A lone phenylalanine was the only aromatic residue in the patch that a helical minibinder of 78 residues was modelled to occupy on a Rieske domain-containing protein from Sphingopyxis macrogoltabida. The same patch offered a leucine, a proline, several acidic side chains and accessible backbone. Every structure and outcome described here came from computation, and none from experiment.

Target sequence: MTERAMSGEESASATWHSVVDCSAVDSGEAYGAEINGQQIVIFHTEEGFFCTGNLCTHGEAMLSDGLLDGCIVECPLHFAQFDVRTGEALSSPAFIPVSSYPTRIVDEKVEILMPS

Starting binder: GEAERAENRRLERQIKRILRKMRRVPLDEVSDEDFLEFRDLMNEYIDFAEKHGLILEGAGPYLLVIYRRYEAAWEAAQ

Here is the predicted structure of the unmutated complex.
């Protein structure tokens, strides 16, 4: 944890980052990227676009390599499941969520809100 | 090269699409038609990687584990 990142919400600098064109990620697919040194993944679901950390909390695996079905992604290493809308870990006994980032669409691009 | 890696990722997307369909039914209720499509895509994926010397990292090992599960179930049902 950094001292600047540990400041309250009003002290943390968070900015919107353009990640990928909406058209580059078909429904049911995921797009991994690195923003400000953070591995993130954009999921295109029938409910819209969502973003989480890309590293599975069970080990060195990327959620973008796994299987997205609806709003549930399965990690390719140990088959842990996460809700992409919230980052919540769904498979027992794993309870460590992945980070979740607000998303929005601006000029047909997916943007995420991330601390600088 | 980059074109070969892009084709490899395209095959992965096709495989994941049929896999999502197959997972909506119990393992032993997957139709022959769906399993054979999945198998054909997996064979193409593996053959393409071998032909072009691609290392199947990330999604590859995961898909192979899943393929072995479905293959075993399909063979047992024959």
């Amino acid at each position: 944890m950094t001292e600047r990142a540990m400041s309250g919400e009003e002290s943390a600098s968070a900015t919107w980052h353009s990640v990928v064109d909406c058209s580059a990620v078909d429904s049911g697919e995921a797009y991994g990227a690195e923003i400000n040194g953070q591995q993130i993944v954009i999921f295109h679901t029938e409910e819209g676009f969502f973003c989480t950390g890309n590293l599975c909390t069970h080990g060195e695996a990327m959620l973008s390599d796994g299987l997205l079905d609806g709003c549930i992604v399965e990690c390719p290493l140990h088959f842990a499941q996460f809700d992409v809308r919230t980052g919540e870990a769904l498979s027992s006994p794993a309870f460590i969520p992945v980070s979740s980032y607000p998303t929005r669409i601006v000029d047909e691009k997916v943007e995420i809100l991330m601390p600088s | 090269g980059e074109a070969e890696r892009a084709e490899n990722r395209r095959l992965e997307r096709q495989i994941k699409r049929i896999l999502r369909k197959m997972r909506r039914v119990p393992l032993d209720e997957v139709s022959d038609e769906d399993f054979l499509e999945f198998r054909d895509l997996m064979n193409e994926y593996i053959d393409f990687a071998e032909k072009h010397g691609l290392i199947l990292e990330g999604a590859g090992p995961y898909l192979l584990v899943i393929y072995r599960r479905y293959e075993a179930a399909w063979e047992a049902a024959q």

Along the binder's first helix, Arg13, Arg23 and Arg24 formed salt bridges with the target's Glu29, Glu74 and Asp69, respectively. Binder Lys16 and Arg20 hydrogen-bonded to target backbone, and Leu19 rested on target Leu67. From the third helix, Ala59 met target Asp65, while Tyr62, Ile66 and Arg69 gathered around the target's phenylalanine, Phe79. Each round altered the parent, meaning the best design up to that point.

Round 1 changed binder Tyr62 to Trp, and the variant came out behind in the prediction. The tyrosine had lain against target Gly66, Leu67, Pro76 and Phe79 and hydrogen-bonded to Glu74. With tryptophan, the binder could not be placed reliably. The larger indole, which has no hydroxyl, probably suited this partly polar niche less well.

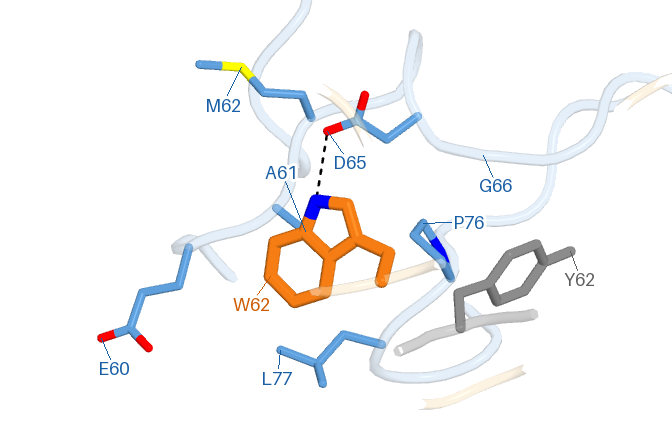
Binder Tyr62 to Trp, with the old side chain in gray, the new one in orange and target residues, including Asp65, Gly66 and Pro76, in blue. Here and below, any dashes link polar atoms that lie close in one sampled model; the text goes by what most predictions agree on, which may be fewer bonds.

Round 2 combined Arg24 to His with Ile66 to Leu and finished about level, so the parent stayed. Histidine replaced the salt bridge to target Asp69 with a hydrogen bond and close packing, while leucine did not maintain the isoleucine's contact with target Phe79. Neither original side chain seemed indispensable, although opposing effects could have cancelled.

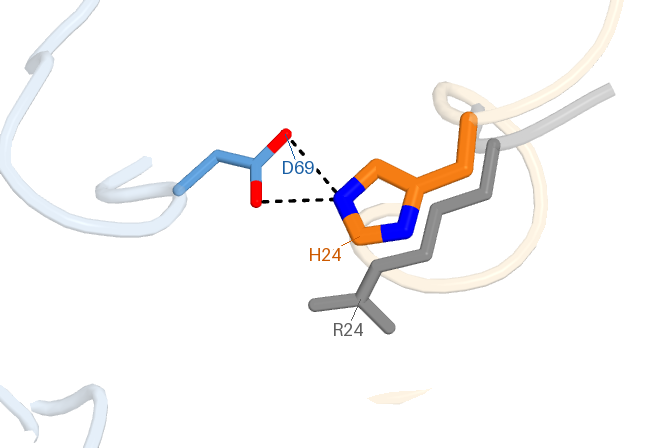
Binder Arg24 to His, beside target Asp69.

In round 3, Ile18 to Leu and Val65 to Thr together came out ahead, and both were carried forward. Binder position 18 had no lasting contact with the target in either form. Threonine settled against target Phe79, which the similarly shaped valine had only grazed. Elsewhere, binder Arg23 gained a salt bridge to target Asp69, while binder Leu19 and Arg20 eased off target Leu67. The gain could not be assigned to either substitution alone.

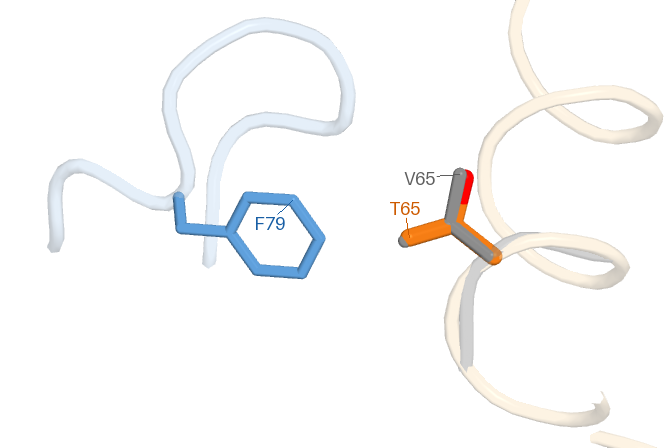
Binder Val65 to Thr, beside target Phe79.

Round 4 paired Thr65 to Val with Arg69 to Lys and fell behind the new parent. Valine still lay against target Phe79, but lysine scarcely reached the ring that arginine had covered. The shifts at binder Leu19, Arg20 and Arg23 were also undone. Arginine's flat guanidinium group may suit an aromatic neighbour better than lysine's amine does, though losing the threonine could equally have been responsible.

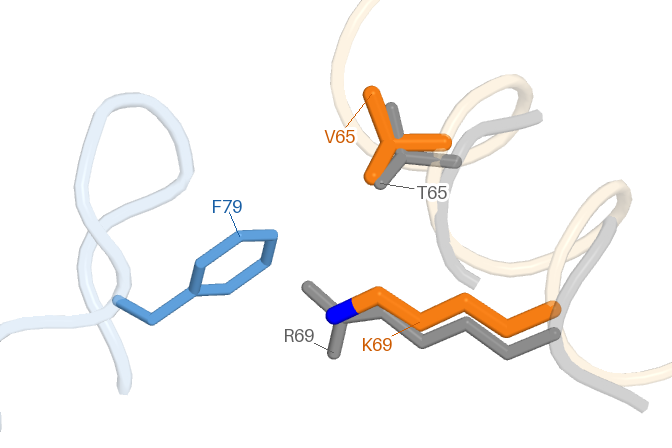
Binder Thr65 to Val and Arg69 to Lys, with target Phe79.

Arg20 to Phe and Tyr62 to His, in round 5, came out far behind. In the parent, Arg20 hydrogen-bonded to the backbone of target Gly28 and Leu68 and paired with Glu29, while Tyr62 occupied its niche by target Glu74 and Pro76. The variant yielded no trustworthy arrangement of the complex. Phenylalanine cannot donate such hydrogen bonds and histidine is shorter than tyrosine, so either change could have done the damage.

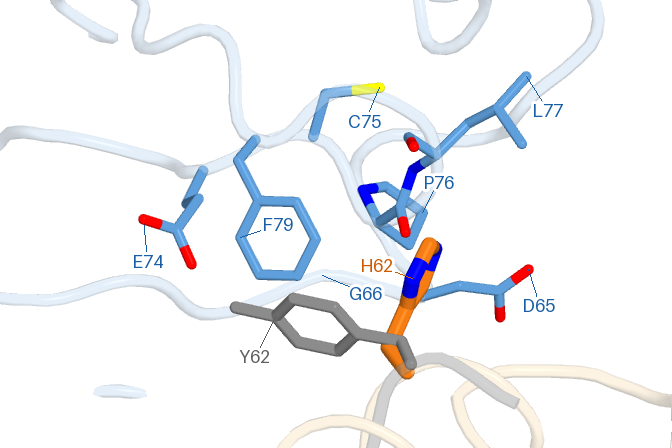
Binder Tyr62 to His, superimposed on the parent's pose, near target Glu74, Pro76 and Phe79.

Round 6 changed Arg24 to Ile, which put the design behind in the prediction. The salt bridge to target Asp69 disappeared, and isoleucine found no steady partner. Binder Tyr62 also stopped packing against target Glu74, and a new salt bridge between binder Arg13 and target Glu29 did not compensate. Taken with the tolerated histidine of round 2, this suggested that position 24 needed a polar group able to engage the aspartate.

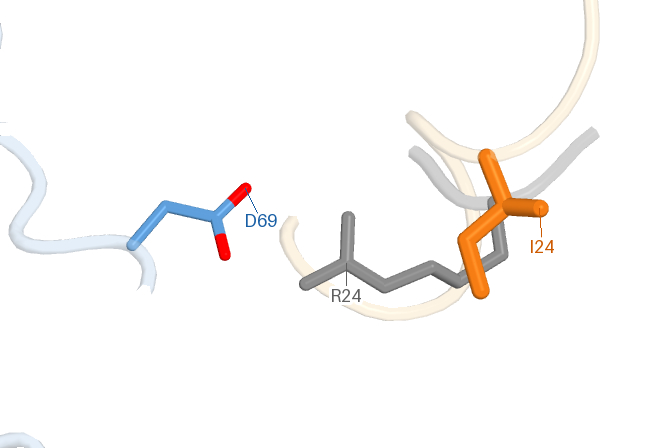
Binder Arg24 to Ile, beside target Asp69.

With Lys16 to Glu, round 7 finished far behind. Lysine had donated hydrogen bonds to the backbone of target Asp65 and Gly66 and leaned on Leu67. The glutamate variant had no dependable placement, plausibly because a carboxylate cannot donate to backbone carbonyls and would be repelled by this acidic surface.

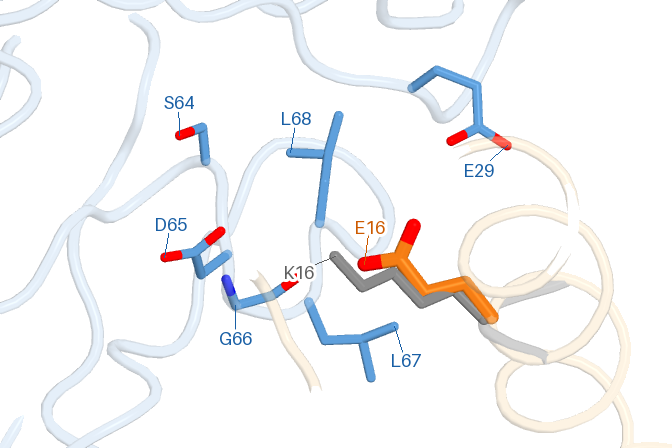
Binder Lys16 to Glu, superimposed on the parent's pose, with target Glu29 and Ser64 through Leu68.

Round 8, Arg17 to Lys, came out about even and left the parent in place. Arginine had formed a salt bridge with target Glu29, whereas lysine made no persistent contact. That ion pair apparently contributed little, as is common when water competes for both charges.

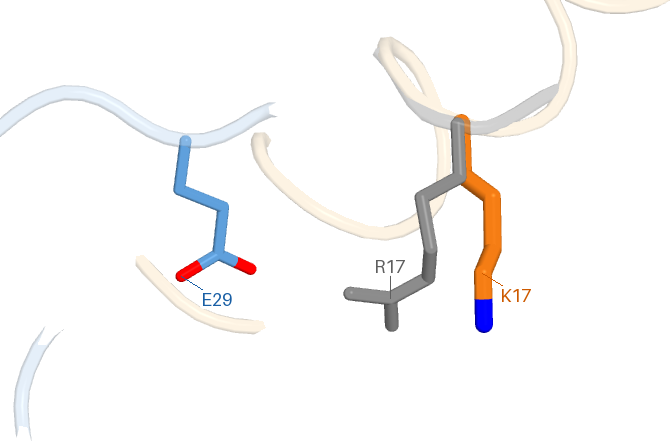
Binder Arg17 to Lys, beside target Glu29.

Round 9 changed Arg20 to Asn, and the prediction placed it far behind. Asparagine kept the hydrogen bond to the backbone of target Leu68 and touched Leu67 and Asp69, but lost the links to Gly28 and Glu29. Binder Arg23 also gave up its salt bridge to target Asp69. The short, neutral amide seemed unable to span the two stretches of target chain that arginine had joined.

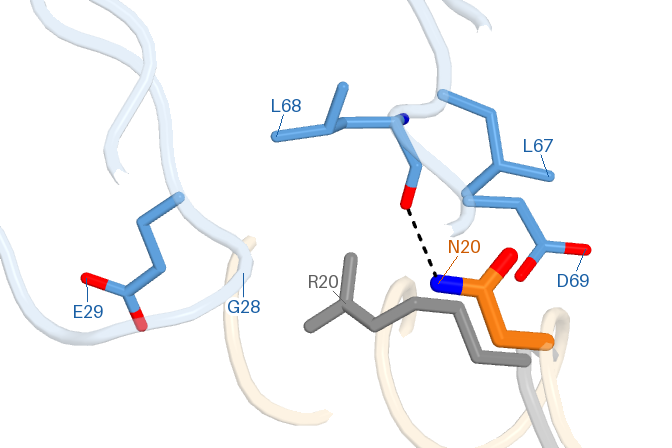
Binder Arg20 to Asn, among target Gly28, Glu29, Leu67, Leu68 and Asp69.

Phe48 to Tyr and Leu56 to Glu came out ahead in round 10 and were both adopted. Neither binder position, one in the second helix and the other in a loop, held steady contact with the target before or after, and binder Ala59 loosened from target Asp65. The contacts did not explain the gain or show which substitution produced it.

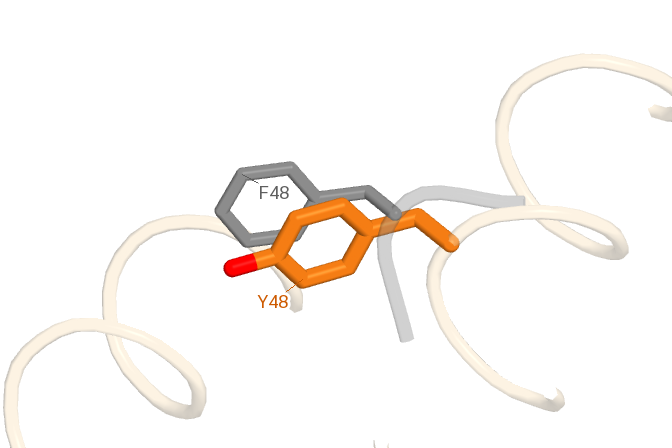
Binder Phe48 to Tyr, with no target residue near enough to be drawn.

Round 11 joined Ala59 to Ile with Tyr62 to Phe and landed far behind this parent. Alanine had only brushed target Asp65, while tyrosine had supplied both ring packing and the hydrogen bond to target Glu74. No reliable complex emerged for the variant. The missing hydroxyl was one possible cause, and a branched hydrophobic group beside the aspartate was another.

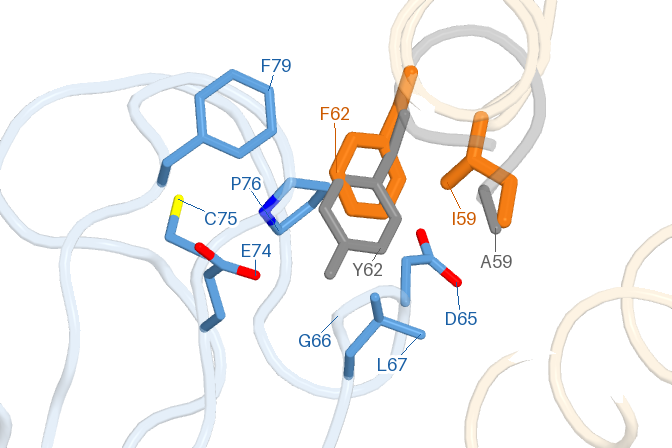
Binder Tyr62 to Phe and Ala59 to Ile, with target residues including Asp65, Glu74, Pro76 and Phe79.

In round 12, Arg23 to Thr came out far behind in the prediction. Arginine had lain across target Leu67 and formed salt bridges with Asp69 and Glu74. Threonine hardly reached Asp69, and binder Arg20 lost its hydrogen bond to the backbone of target Leu68. Length and positive charge probably both mattered here, and may have helped to steady the neighbouring arginine.

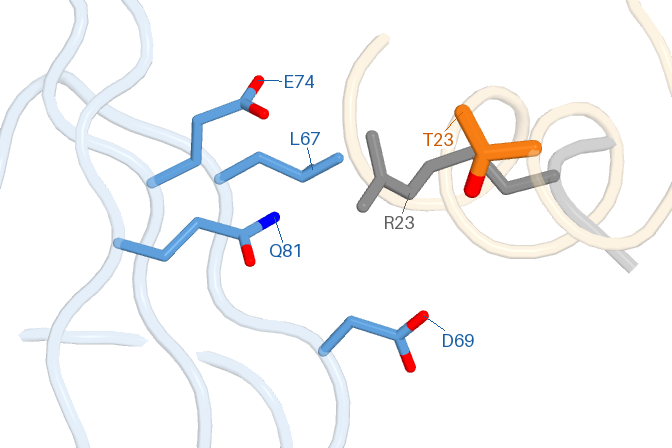
Binder Arg23 to Thr, with target Leu67, Asp69, Glu74 and Gln81.

Round 13 introduced Arg13 to Tyr and Arg69 to Tyr, and the pair finished far behind. Tyr69 still rested on target Phe79, but Tyr13 made only glancing contact with target Glu29. Other parent contacts vanished too: binder Lys16 with the backbone of target Ser64, Arg17 with target Glu29, and the packing of Arg20 against target Gly28. Removing two positive charges opposite an acidic patch may have been costly, but their roles were not separated.

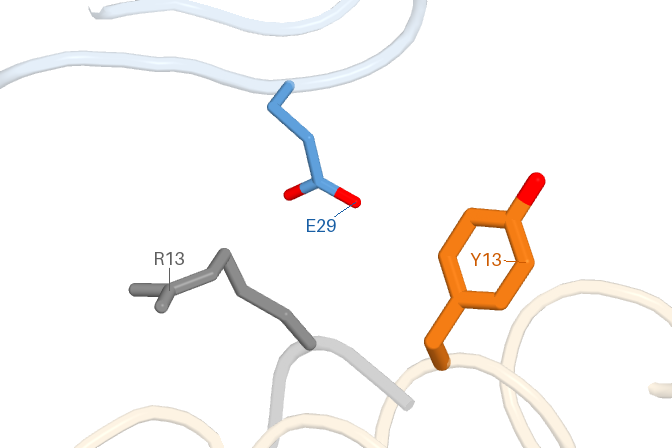
Binder Arg13 to Tyr, beside target Glu29.

Ala59 to Arg, in round 14, fell far behind. Where alanine had skimmed target Asp65, arginine packed against it and formed a salt bridge. However, binder Lys16 lost its bond to the backbone of target Ser64, and binder Arg17 its pairing with target Glu29. Accommodating the long side chain may have shifted the first helix, outweighing an attractive local contact.

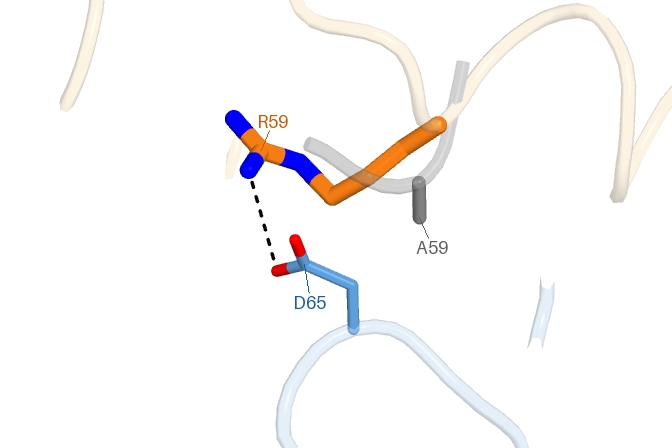
Binder Ala59 to Arg, beside target Asp65.

Round 15 changed Lys16 to Met and Arg20 to Met, leaving the design far behind. Between them, the original residues had hydrogen-bonded to the backbone of target Gly28, Ser64, Asp65, Gly66 and Leu68. Without them, the binder's position was uncertain. Methionine retains a long, flexible chain but has no charge or donor group, which suggested that nonpolar packing could not replace this pair's polar tips.

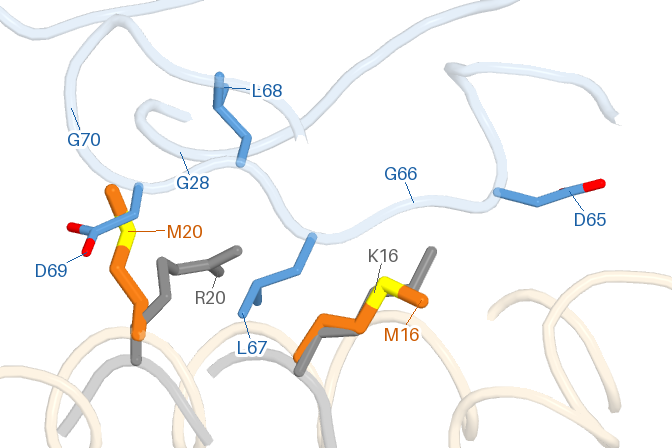
Binder Arg20 to Met and Lys16 to Met, with target Gly28 and Asp65 through Gly70.

Round 16 changed Ala59 to Ser, which came out ahead in the prediction and was kept. Serine turned a faint contact with target Asp65 into a hydrogen bond to its backbone. Binder Lys16 again lost its bond to target Ser64, so that loss alone was unlikely to explain round 14. A small hydroxyl apparently fitted where a long charged side chain had not.

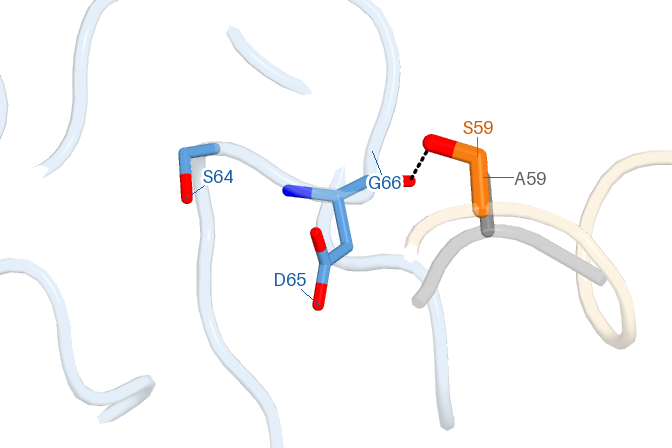
Binder Ala59 to Ser, with target Ser64, Asp65 and Gly66.

This design was the best overall and came out far ahead of the start, with a confidently predicted interface. It carried Ile18 to Leu, Phe48 to Tyr, Leu56 to Glu, Ala59 to Ser and Val65 to Thr.

Final binder: GEAERAENRRLERQIKRLLRKMRRVPLDEVSDEDFLEFRDLMNEYIDYAEKHGLIEEGSGPYLLTIYRRYEAAWEAAQ

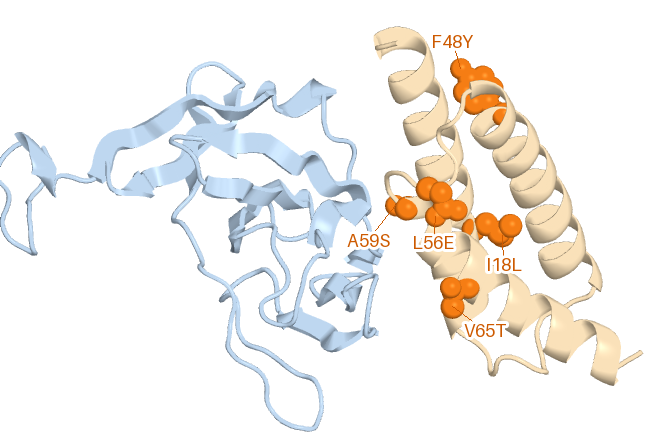
The whole final complex, with the target in pale blue, the binder in pale orange and side chains that differ from the start as orange spheres.

Against this target, the predictions favored long, basic side chains on the binder's first helix: Lys16 for the target backbone around Gly66, Arg20 to span target Gly28 and Leu68, and Arg23 to cover target Leu67 while pairing with Asp69 and Glu74. Binder position 24 did best with a polar partner for target Asp69, whereas the salt bridge from position 17 appeared dispensable.

On the third helix, they favored Tyr62, with its ring against target Leu67, Pro76 and Phe79 and its hydrogen bond to Glu74, and a small hydrogen-bonding residue at position 59 for the backbone of target Asp65. Binder Thr65, Ile66 and Arg69 surrounded target Phe79, though none was tested alone. The predictions argued against acidic, shortened or purely nonpolar replacements for the central basic residues, against other rings at position 62, and against bulk at position 59, even when it brought a new salt bridge.